# Side-chain replacements in a minibinder against ribosome-associated protein Y

The target was ribosome-associated protein Y (PSrp-1) from the Patescibacteria group: MQINLKGTELELTPALKVYVESKLGSLAKFIKQFEKEGETEMRVEIARTTRHHHRGPSVFRAEANLRLPGRVLRANQDDADARAAIDKVKDKLQLEIEKYKTRLEKRSRGQK

The starting design was a helical minibinder of 73 residues: SEEEELERAAREAIAALEEAIRETSSPRVRRQLERTLRRSRRALEARDYREARRLAVKGFLKGEEYKRRAAAQ

Co-folded model of the target and the binder:
């Protein structure tokens, strides 16, 4: 699975890049059946949003779009901690993958 | 080139591990990570970029797990 990472209003440090790749890359085991055709891709954005508090930390948004056969799955999360936002996006996207696979199992042959 | 991309990925993972070492408060954990870093650097010097990266990522994730546990106290 290929992961394309973009940072917006923040530096993509080595630690952040490795964290994203490791955390979201772990989802590959749930979609391995779709990867042999080269049809899987994940686009990830980590963005620093406008601060809402003078004393508080920045708010970060993590967004992931996972392209699968016939569908793109999306998850996003805001958090004061970028790593926490990434963790929560992974959990949400894992649930979306489970839903996608369940729909495929319930469909008759020929479903597009 | 492919070799240049592999080297870049290995060096990036090593940089991540170096940061994790600087952030580790436990001397025992730091020593473990430092040993892993030395092994990763030796693999890099031998141009075994895949192994260098594998070791560095392993060390980095261990450091992140320790930091997560320490924050939960």
């Amino acid at each position: 699975m290929q992961i394309n990472l973009k940072g917006t209003e923040l530096e993509l440090t080595p630690a952040l890049k490795v964290y994203v790749e490791s955390k979201l890359g772990s989802l590959a085991k749930f979609i391995k059946q779709f990867e042999k055709e080269g049809e899987t891709e994940m686009r990830v954005e980590i963005a620093r949003t406008t601060r809402h508090h003078h004393r508080g930390p920045s708010v970060f948004r993590a967004e992931a779009n996972l392209r699968l056969p016939g569908r793109v799955l999306r998850a996003n999360q805001d958090d004061a901690d970028a790593r926490a936002a990434i963790d929560k996006v992974k959990d949400k996207l894992q649930l979306e993958i489970e839903k996608y696979k369940t729909r495929l199992e319930k469909r008759s042959r020929g479903q597009k | 080139s492919e070799e240049e991309e592999l080297e870049r990925a290995a060096r990036e993972a090593i940089a991540a591990l170096e940061e994790a070492i600087r952030e580790t408060s436990s001397p025992r954990v730091r020593r473990q990570l430092e040993r892993t870093l030395r092994r990763s650097r030796r693999a890099l010097e031998a141009r075994d970029y895949r192994e260098a990266r594998r070791l560095a990522v392993k060390g980095f994730l261990k450091g992140e797990e320790y930091k997560r546990r320490a924050a939960a106290q």

All structures and binding effects described here were predicted by computation, and none was measured in a laboratory.

The site on the target centred on a helix presenting Pro14, Ala15, Val18 and Tyr19, a largely nonpolar surface bordered by Lys17, Glu21 and Ser22. Beside it lay a charged patch containing Asp81, in a loop, and Arg83, in another helix. The binder faced this site with its helices 1 and 3. Each mutant was made from, and compared with, the best design so far, called the template.

## Helix 3 and the surface from target Ala15 to Arg83

Under Lys67→His, the predicted interface became neither appreciably stronger nor weaker. The binder's lysine had sat near the like charge of target Arg83, whereas histidine made no lasting contact. Any relief of repulsion apparently counted for little here, and the starting design remained the template.

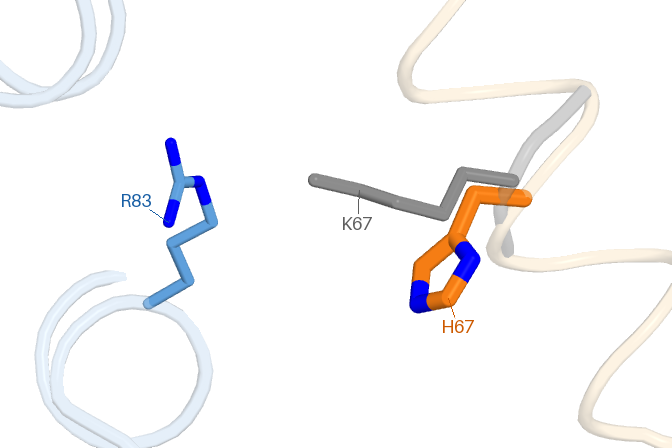
Lys67→His beside target Arg83, with the old side chain in gray, the new one in orange and the target in blue. These views use one predicted model apiece and draw its polar contacts as dashes; only those that persist from model to model count as bonds in the text.

The model suggested that Arg68→Leu hindered recognition of the target. Neither side chain at this helix 3 position touched the target consistently, so the contacts did not explain the loss. The replacement was not kept.

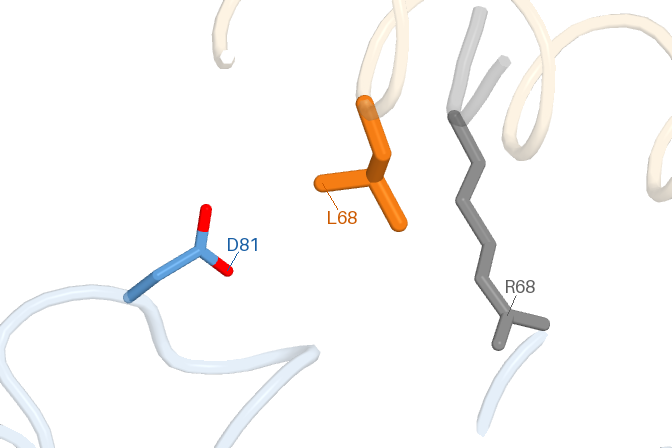
Arg68→Leu, shown with target Asp81.

Next came Phe60→Val, which was predicted to worsen binding greatly. The binder's phenylalanine had rested against target Ala15, Val18 and Tyr19, and the mutant could not be placed reliably on the target. A short, branched valine probably could not cover the surface spanned by the ring.

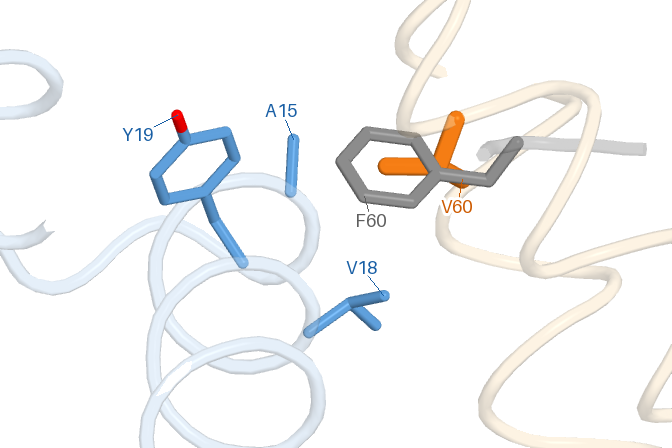
Phe60→Val with target Ala15, Val18 and Tyr19.

In the Ala20→Ile + Lys67→His + Arg68→Leu mutant, computed recognition was far poorer than in the template. No dependable binding mode emerged. Binder Ala20, in helix 1, had made no stable target contact. Since the other replacements had been milder singly, the bulk of isoleucine may have disturbed helix packing, but an effect of the combination was also possible.

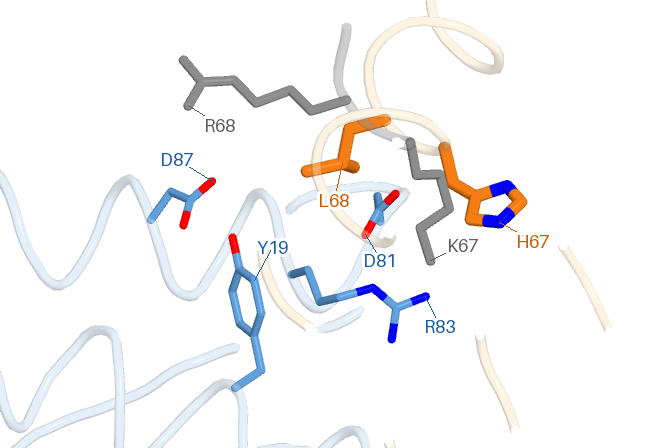
Lys67→His and Arg68→Leu with target Tyr19, Asp81, Arg83 and Asp87.

## The face opposite target Pro14 to Ser22

Introducing Ala16→Met into the binder sharply decreased its predicted affinity. This helix 1 alanine had nestled against target Pro14, Ala15 and Val18, and the mutant found no convincing fit. Although methionine is also nonpolar, it probably needed more room than the closely approaching helices allowed.

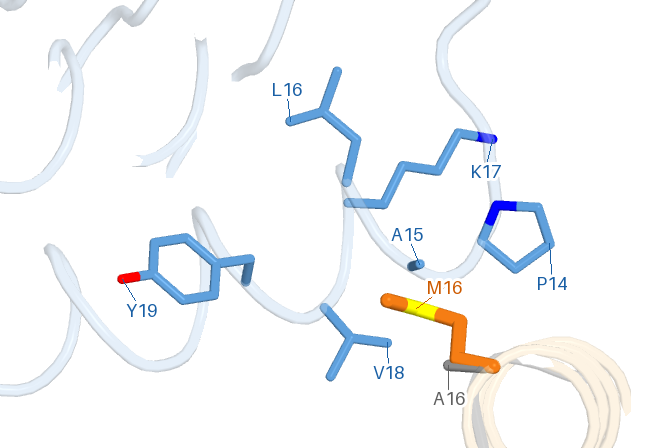
Ala16→Met laid onto the template's pose, with target residues Pro14 through Tyr19.

Under Glu19→Asp + Leu61→Tyr + Lys67→Arg, the modelled interface became much weaker. Binder Glu19 had grazed target Ala15, binder Leu61 had lain against target Ser22, and binder Lys67 had been near target Arg83. The mutant's position was uncertain. A shorter acid, a bulkier ring or a larger cationic group could each have contributed, and their effects could not be separated.

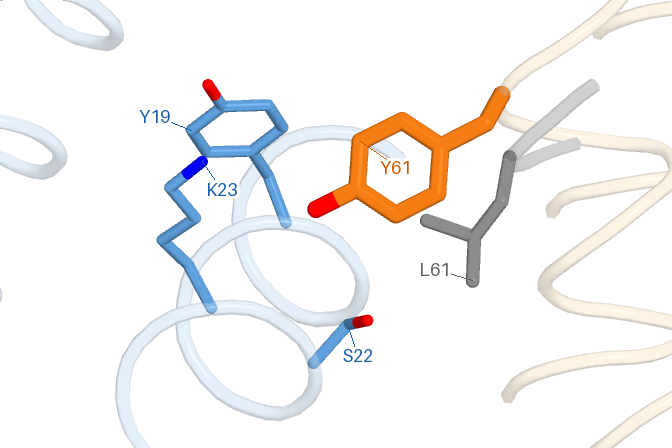
Leu61→Tyr with target Tyr19, Ser22 and Lys23.

The model suggested that Glu12→Lys + Ala13→Pro + Glu64→Lys severely hindered recognition. Binder Glu12 and Glu64 had formed salt bridges with target Lys17 and Arg83, respectively, while binder Ala13 had only brushed target Val18. No reliable complex resulted. The lysines would face like charges, and proline, lacking a backbone amide hydrogen, tends to break a helix, so each replacement was a plausible cause.

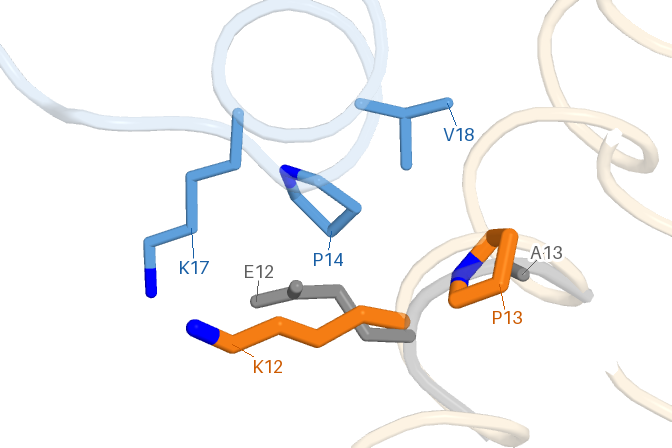
Glu12→Lys and Ala13→Pro laid onto the template's pose, with target Pro14, Lys17 and Val18.

The next mutant, Arg8→Glu + Ala16→Lys + Ala20→Gly, was expected to bind far worse. Its placement was unresolved. Of these binder positions, only 16 had touched the target steadily. Lysine there would bring both length and charge into a snug nonpolar contact, consistent with the methionine result, although glycine may also have loosened helix 1.

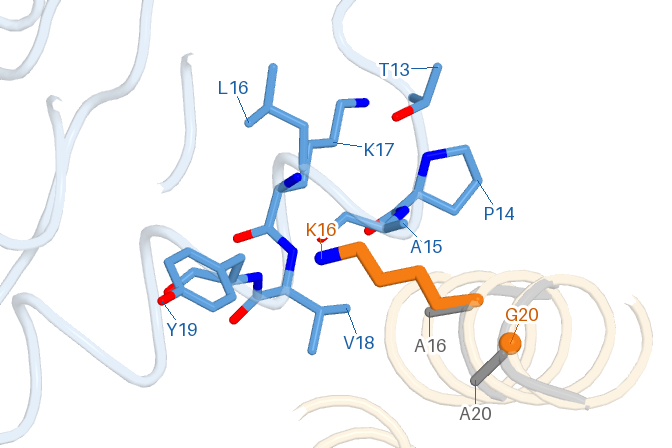
Ala16→Lys and Ala20→Gly laid onto the template's pose, with target residues Thr13 through Tyr19.

In the Glu12→Leu + Arg53→His + Arg68→Leu mutant, predicted recognition was poorer than in the template. Binder Leu12 lay against target Pro14, Lys17 and Val18, giving up the salt bridge to Lys17, and binder Leu68 reached target Arg83. In helix 3, His53 lost the salt bridge that arginine had made with target Glu21. The new packing apparently did not repay what was lost, although no single replacement could be blamed.

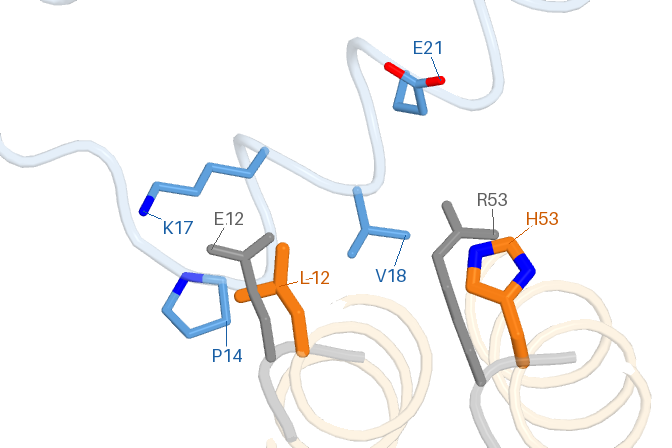
Glu12→Leu and Arg53→His with target Pro14, Lys17, Val18 and Glu21.

Introducing Phe60→Leu greatly decreased the binder's computed affinity. As with valine, no trustworthy arrangement replaced the ring's contacts with target Ala15, Val18 and Tyr19. Hydrophobicity alone therefore seemed insufficient, and the size and flat shape of phenylalanine probably mattered.

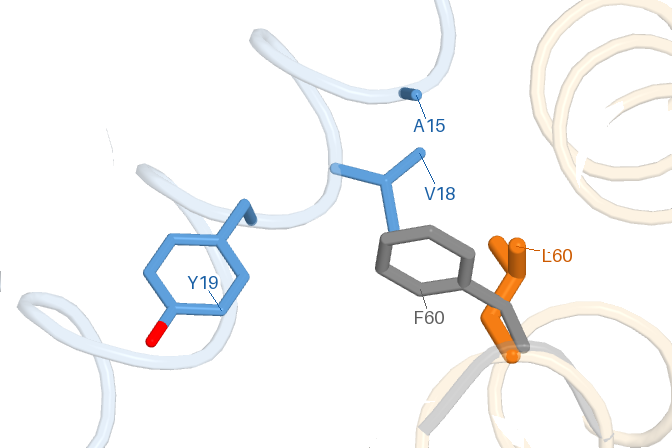
Phe60→Leu laid onto the template's pose, with target Ala15, Val18 and Tyr19.

Under Glu12→Arg, the predicted interface became far weaker. The binder's glutamate had touched target Pro14 and paired with target Lys17, while lying near the like charge of target Glu21. Arginine might in principle have paired with that acid, but the mutant had no well-defined binding position. Repulsion from target Lys17, or excess length, may have dominated. The starting design was still the template.

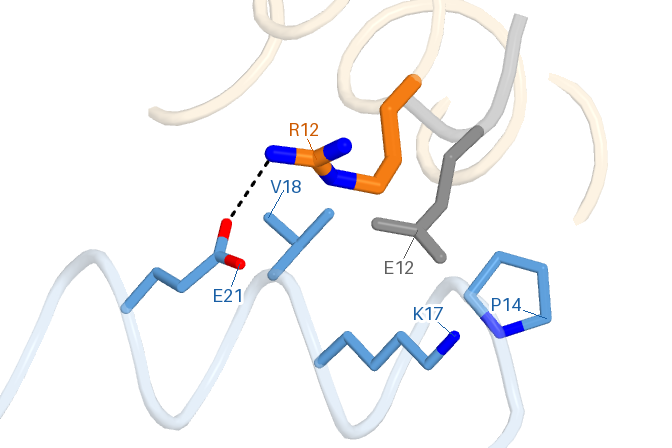
Glu12→Arg with target Pro14, Lys17, Val18 and Glu21.

## The flanks at target Arg83 and Lys17

The model suggested that Glu64→Ala enhanced recognition of the target. The helix 3 glutamate had leaned on target Tyr19 and formed a salt bridge with target Arg83. Alanine only skimmed that arginine, but binder Phe60 now packed against it. A smaller side chain may have permitted a closer fit, or avoided the cost of stripping water from a carboxylate, which a salt bridge does not always repay. This mutant became the template.

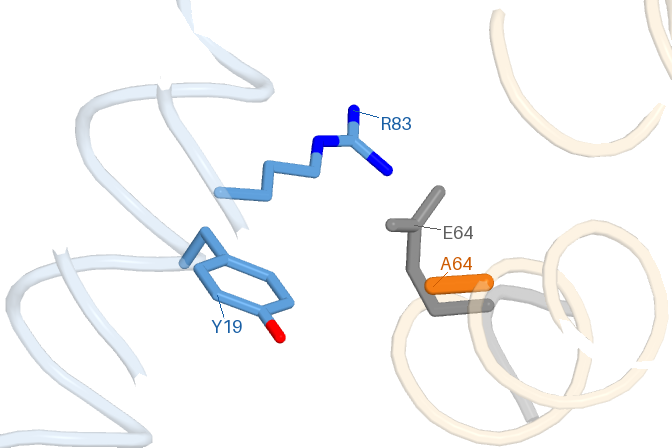
Glu64→Ala with target Tyr19 and Arg83.

Next came Glu12→Leu + Ala64→Ser + Arg68→Leu, which was predicted to improve binding. Binder Leu12 surrendered the salt bridge but kept contact with target Pro14 and Lys17, added target Val18, and removed a negative charge from beside target Glu21. Binder Ser64 touched target Tyr19 and hydrogen-bonded to target Arg83. Binder Leu68 met target Asp81 and Arg83, where arginine had made no lasting contact.

Contacts shifted elsewhere too. Binder Glu23 gained a salt bridge with target Arg83, and binder Leu61 reached target Tyr19. Meanwhile, binder Ala16, Arg53 and Val57 lost their respective contacts with target Ala15, Glu21 and Val18. Both leucines had appeared in a poorer mutant, so their value may have depended on context, and the credit belonged to the set. All three replacements entered the template.

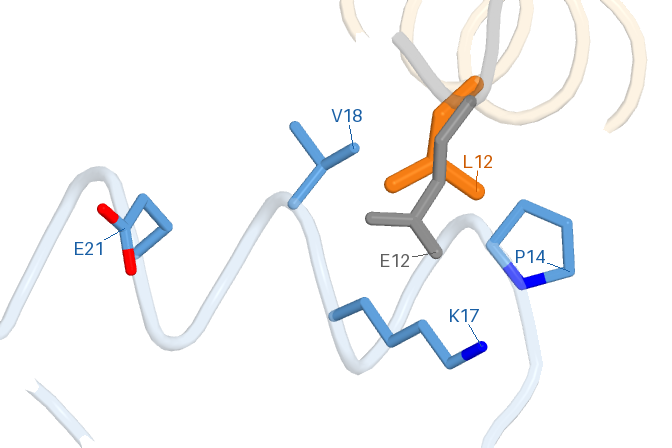
Glu12→Leu with target Pro14, Lys17, Val18 and Glu21.

In the Lys67→His mutant of this template, computed recognition was improved. The binder's lysine had by now formed a salt bridge with target Asp81. Histidine instead hydrogen-bonded to target Asp81 and Arg83 and lay against the arginine, as binder Ser64 now also did. An imidazole ring can both donate and accept hydrogen bonds, which suits neighbouring acidic and basic groups. The same replacement had made little difference earlier, suggesting that the intervening changes had brought these partners within reach. His67 was carried forward.

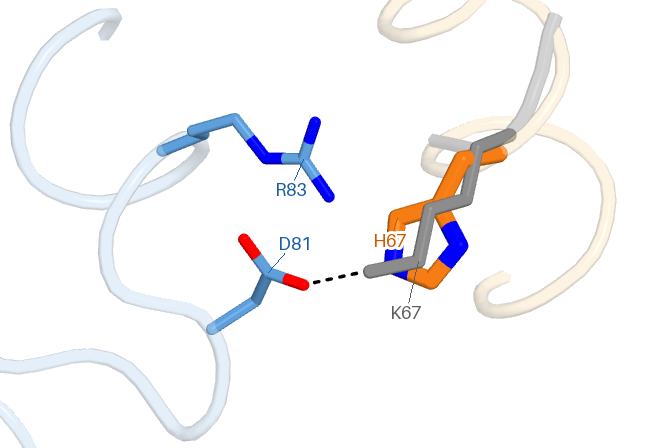
Lys67→His with target Asp81 and Arg83.

## The helix end at target Ala15

Introducing Glu19→Lys into the binder sharply decreased its predicted affinity. In the template, this helix 1 glutamate touched target Pro14 and Ala15 and hydrogen-bonded to the backbone of the latter. The mutant could not be positioned with confidence. Exposed amide groups at the start of a helix favor a negatively charged acceptor, a role lysine cannot fill.

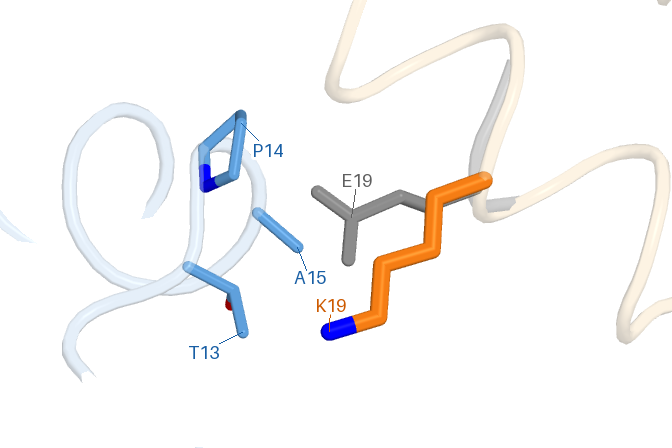
Glu19→Lys laid onto the template's pose, with target Thr13, Pro14 and Ala15.

Under Glu19→Arg, the modelled interface also became much weaker. Again no credible complex was found. Arginine is likewise a positively charged donor, so the result supported the inference that the backbone of target Ala15 favored an acceptor. The template kept its glutamate.

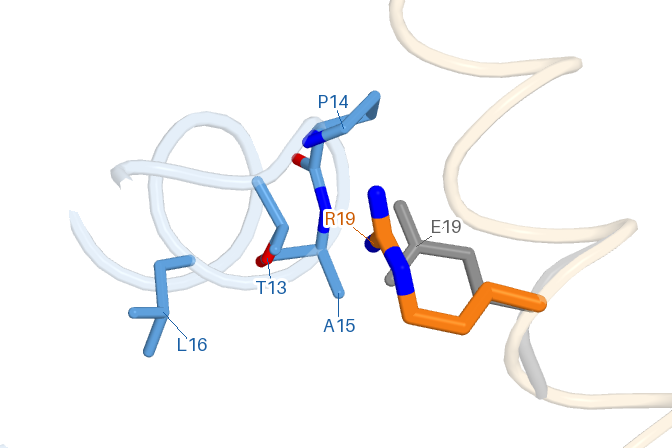
Glu19→Arg laid onto the template's pose, with target Thr13, Pro14, Ala15 and Leu16.

## The patch from target Asp81 to Ala84

The model suggested that Leu68→Val had little effect on recognition. The binder's leucine had covered target Asp81, Arg83 and Ala84. Valine retained the latter two, while binder Ser64 ceased to pack against target Arg83. The remaining contact apparently sufficed, but with no clear gain the template was unchanged.

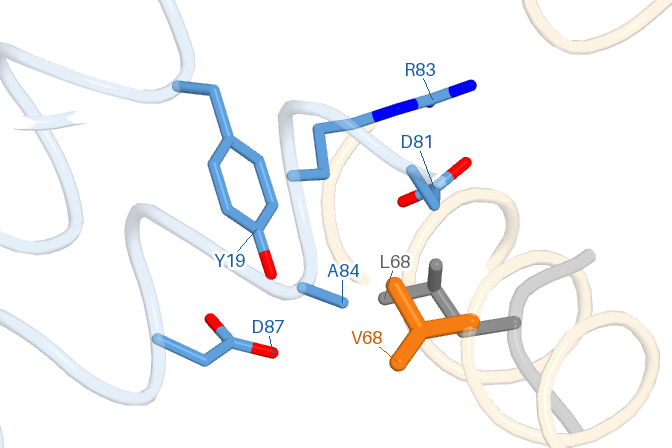
Leu68→Val with target Tyr19, Asp81, Arg83, Ala84 and Asp87.

## The interface as a whole

The best design carried Glu12→Leu + Glu64→Ser + Lys67→His + Arg68→Leu. It was predicted to bind far better than the starting design, and its interface was modelled with confidence.

Its sequence was: SEEEELERAARLAIAALEEAIRETSSPRVRRQLERTLRRSRRALEARDYREARRLAVKGFLKGSEYHLRAAAQ

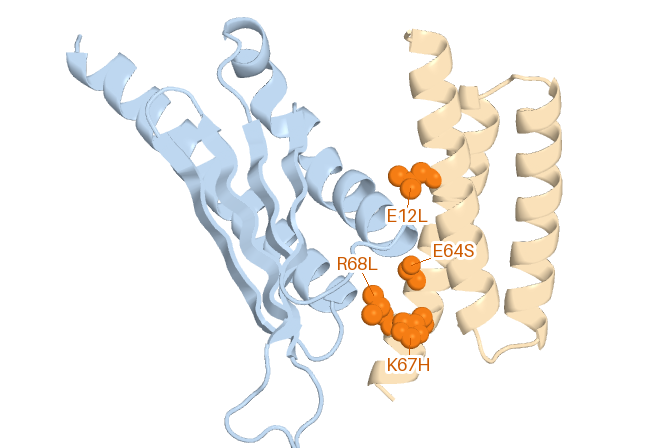
The final complex, with the target in pale blue, the binder in pale orange and the side chains that differ from the start as orange spheres.

At the centre of the interface, the predictions favored a broad aromatic ring, binder Phe60, over target Ala15, Val18 and Tyr19, and a very small side chain, binder Ala16, against target Pro14 and Val18. They also favored an acidic acceptor, binder Glu19, at the backbone of target Ala15. Binder Leu12 and Leu61 extended the nonpolar contact, although neither contribution was isolated.

Around target Asp81 and Arg83, the favored binder had a small residue at 64 and, with its neighbours in place, a hydrogen-bonding histidine at 67. Leucine or valine served about equally at 68 in that setting, and binder Glu23 supplied a countercharge. The predictions argued against smaller aliphatic residues at binder position 60, long side chains at 16, and positive charges at 12 or 19.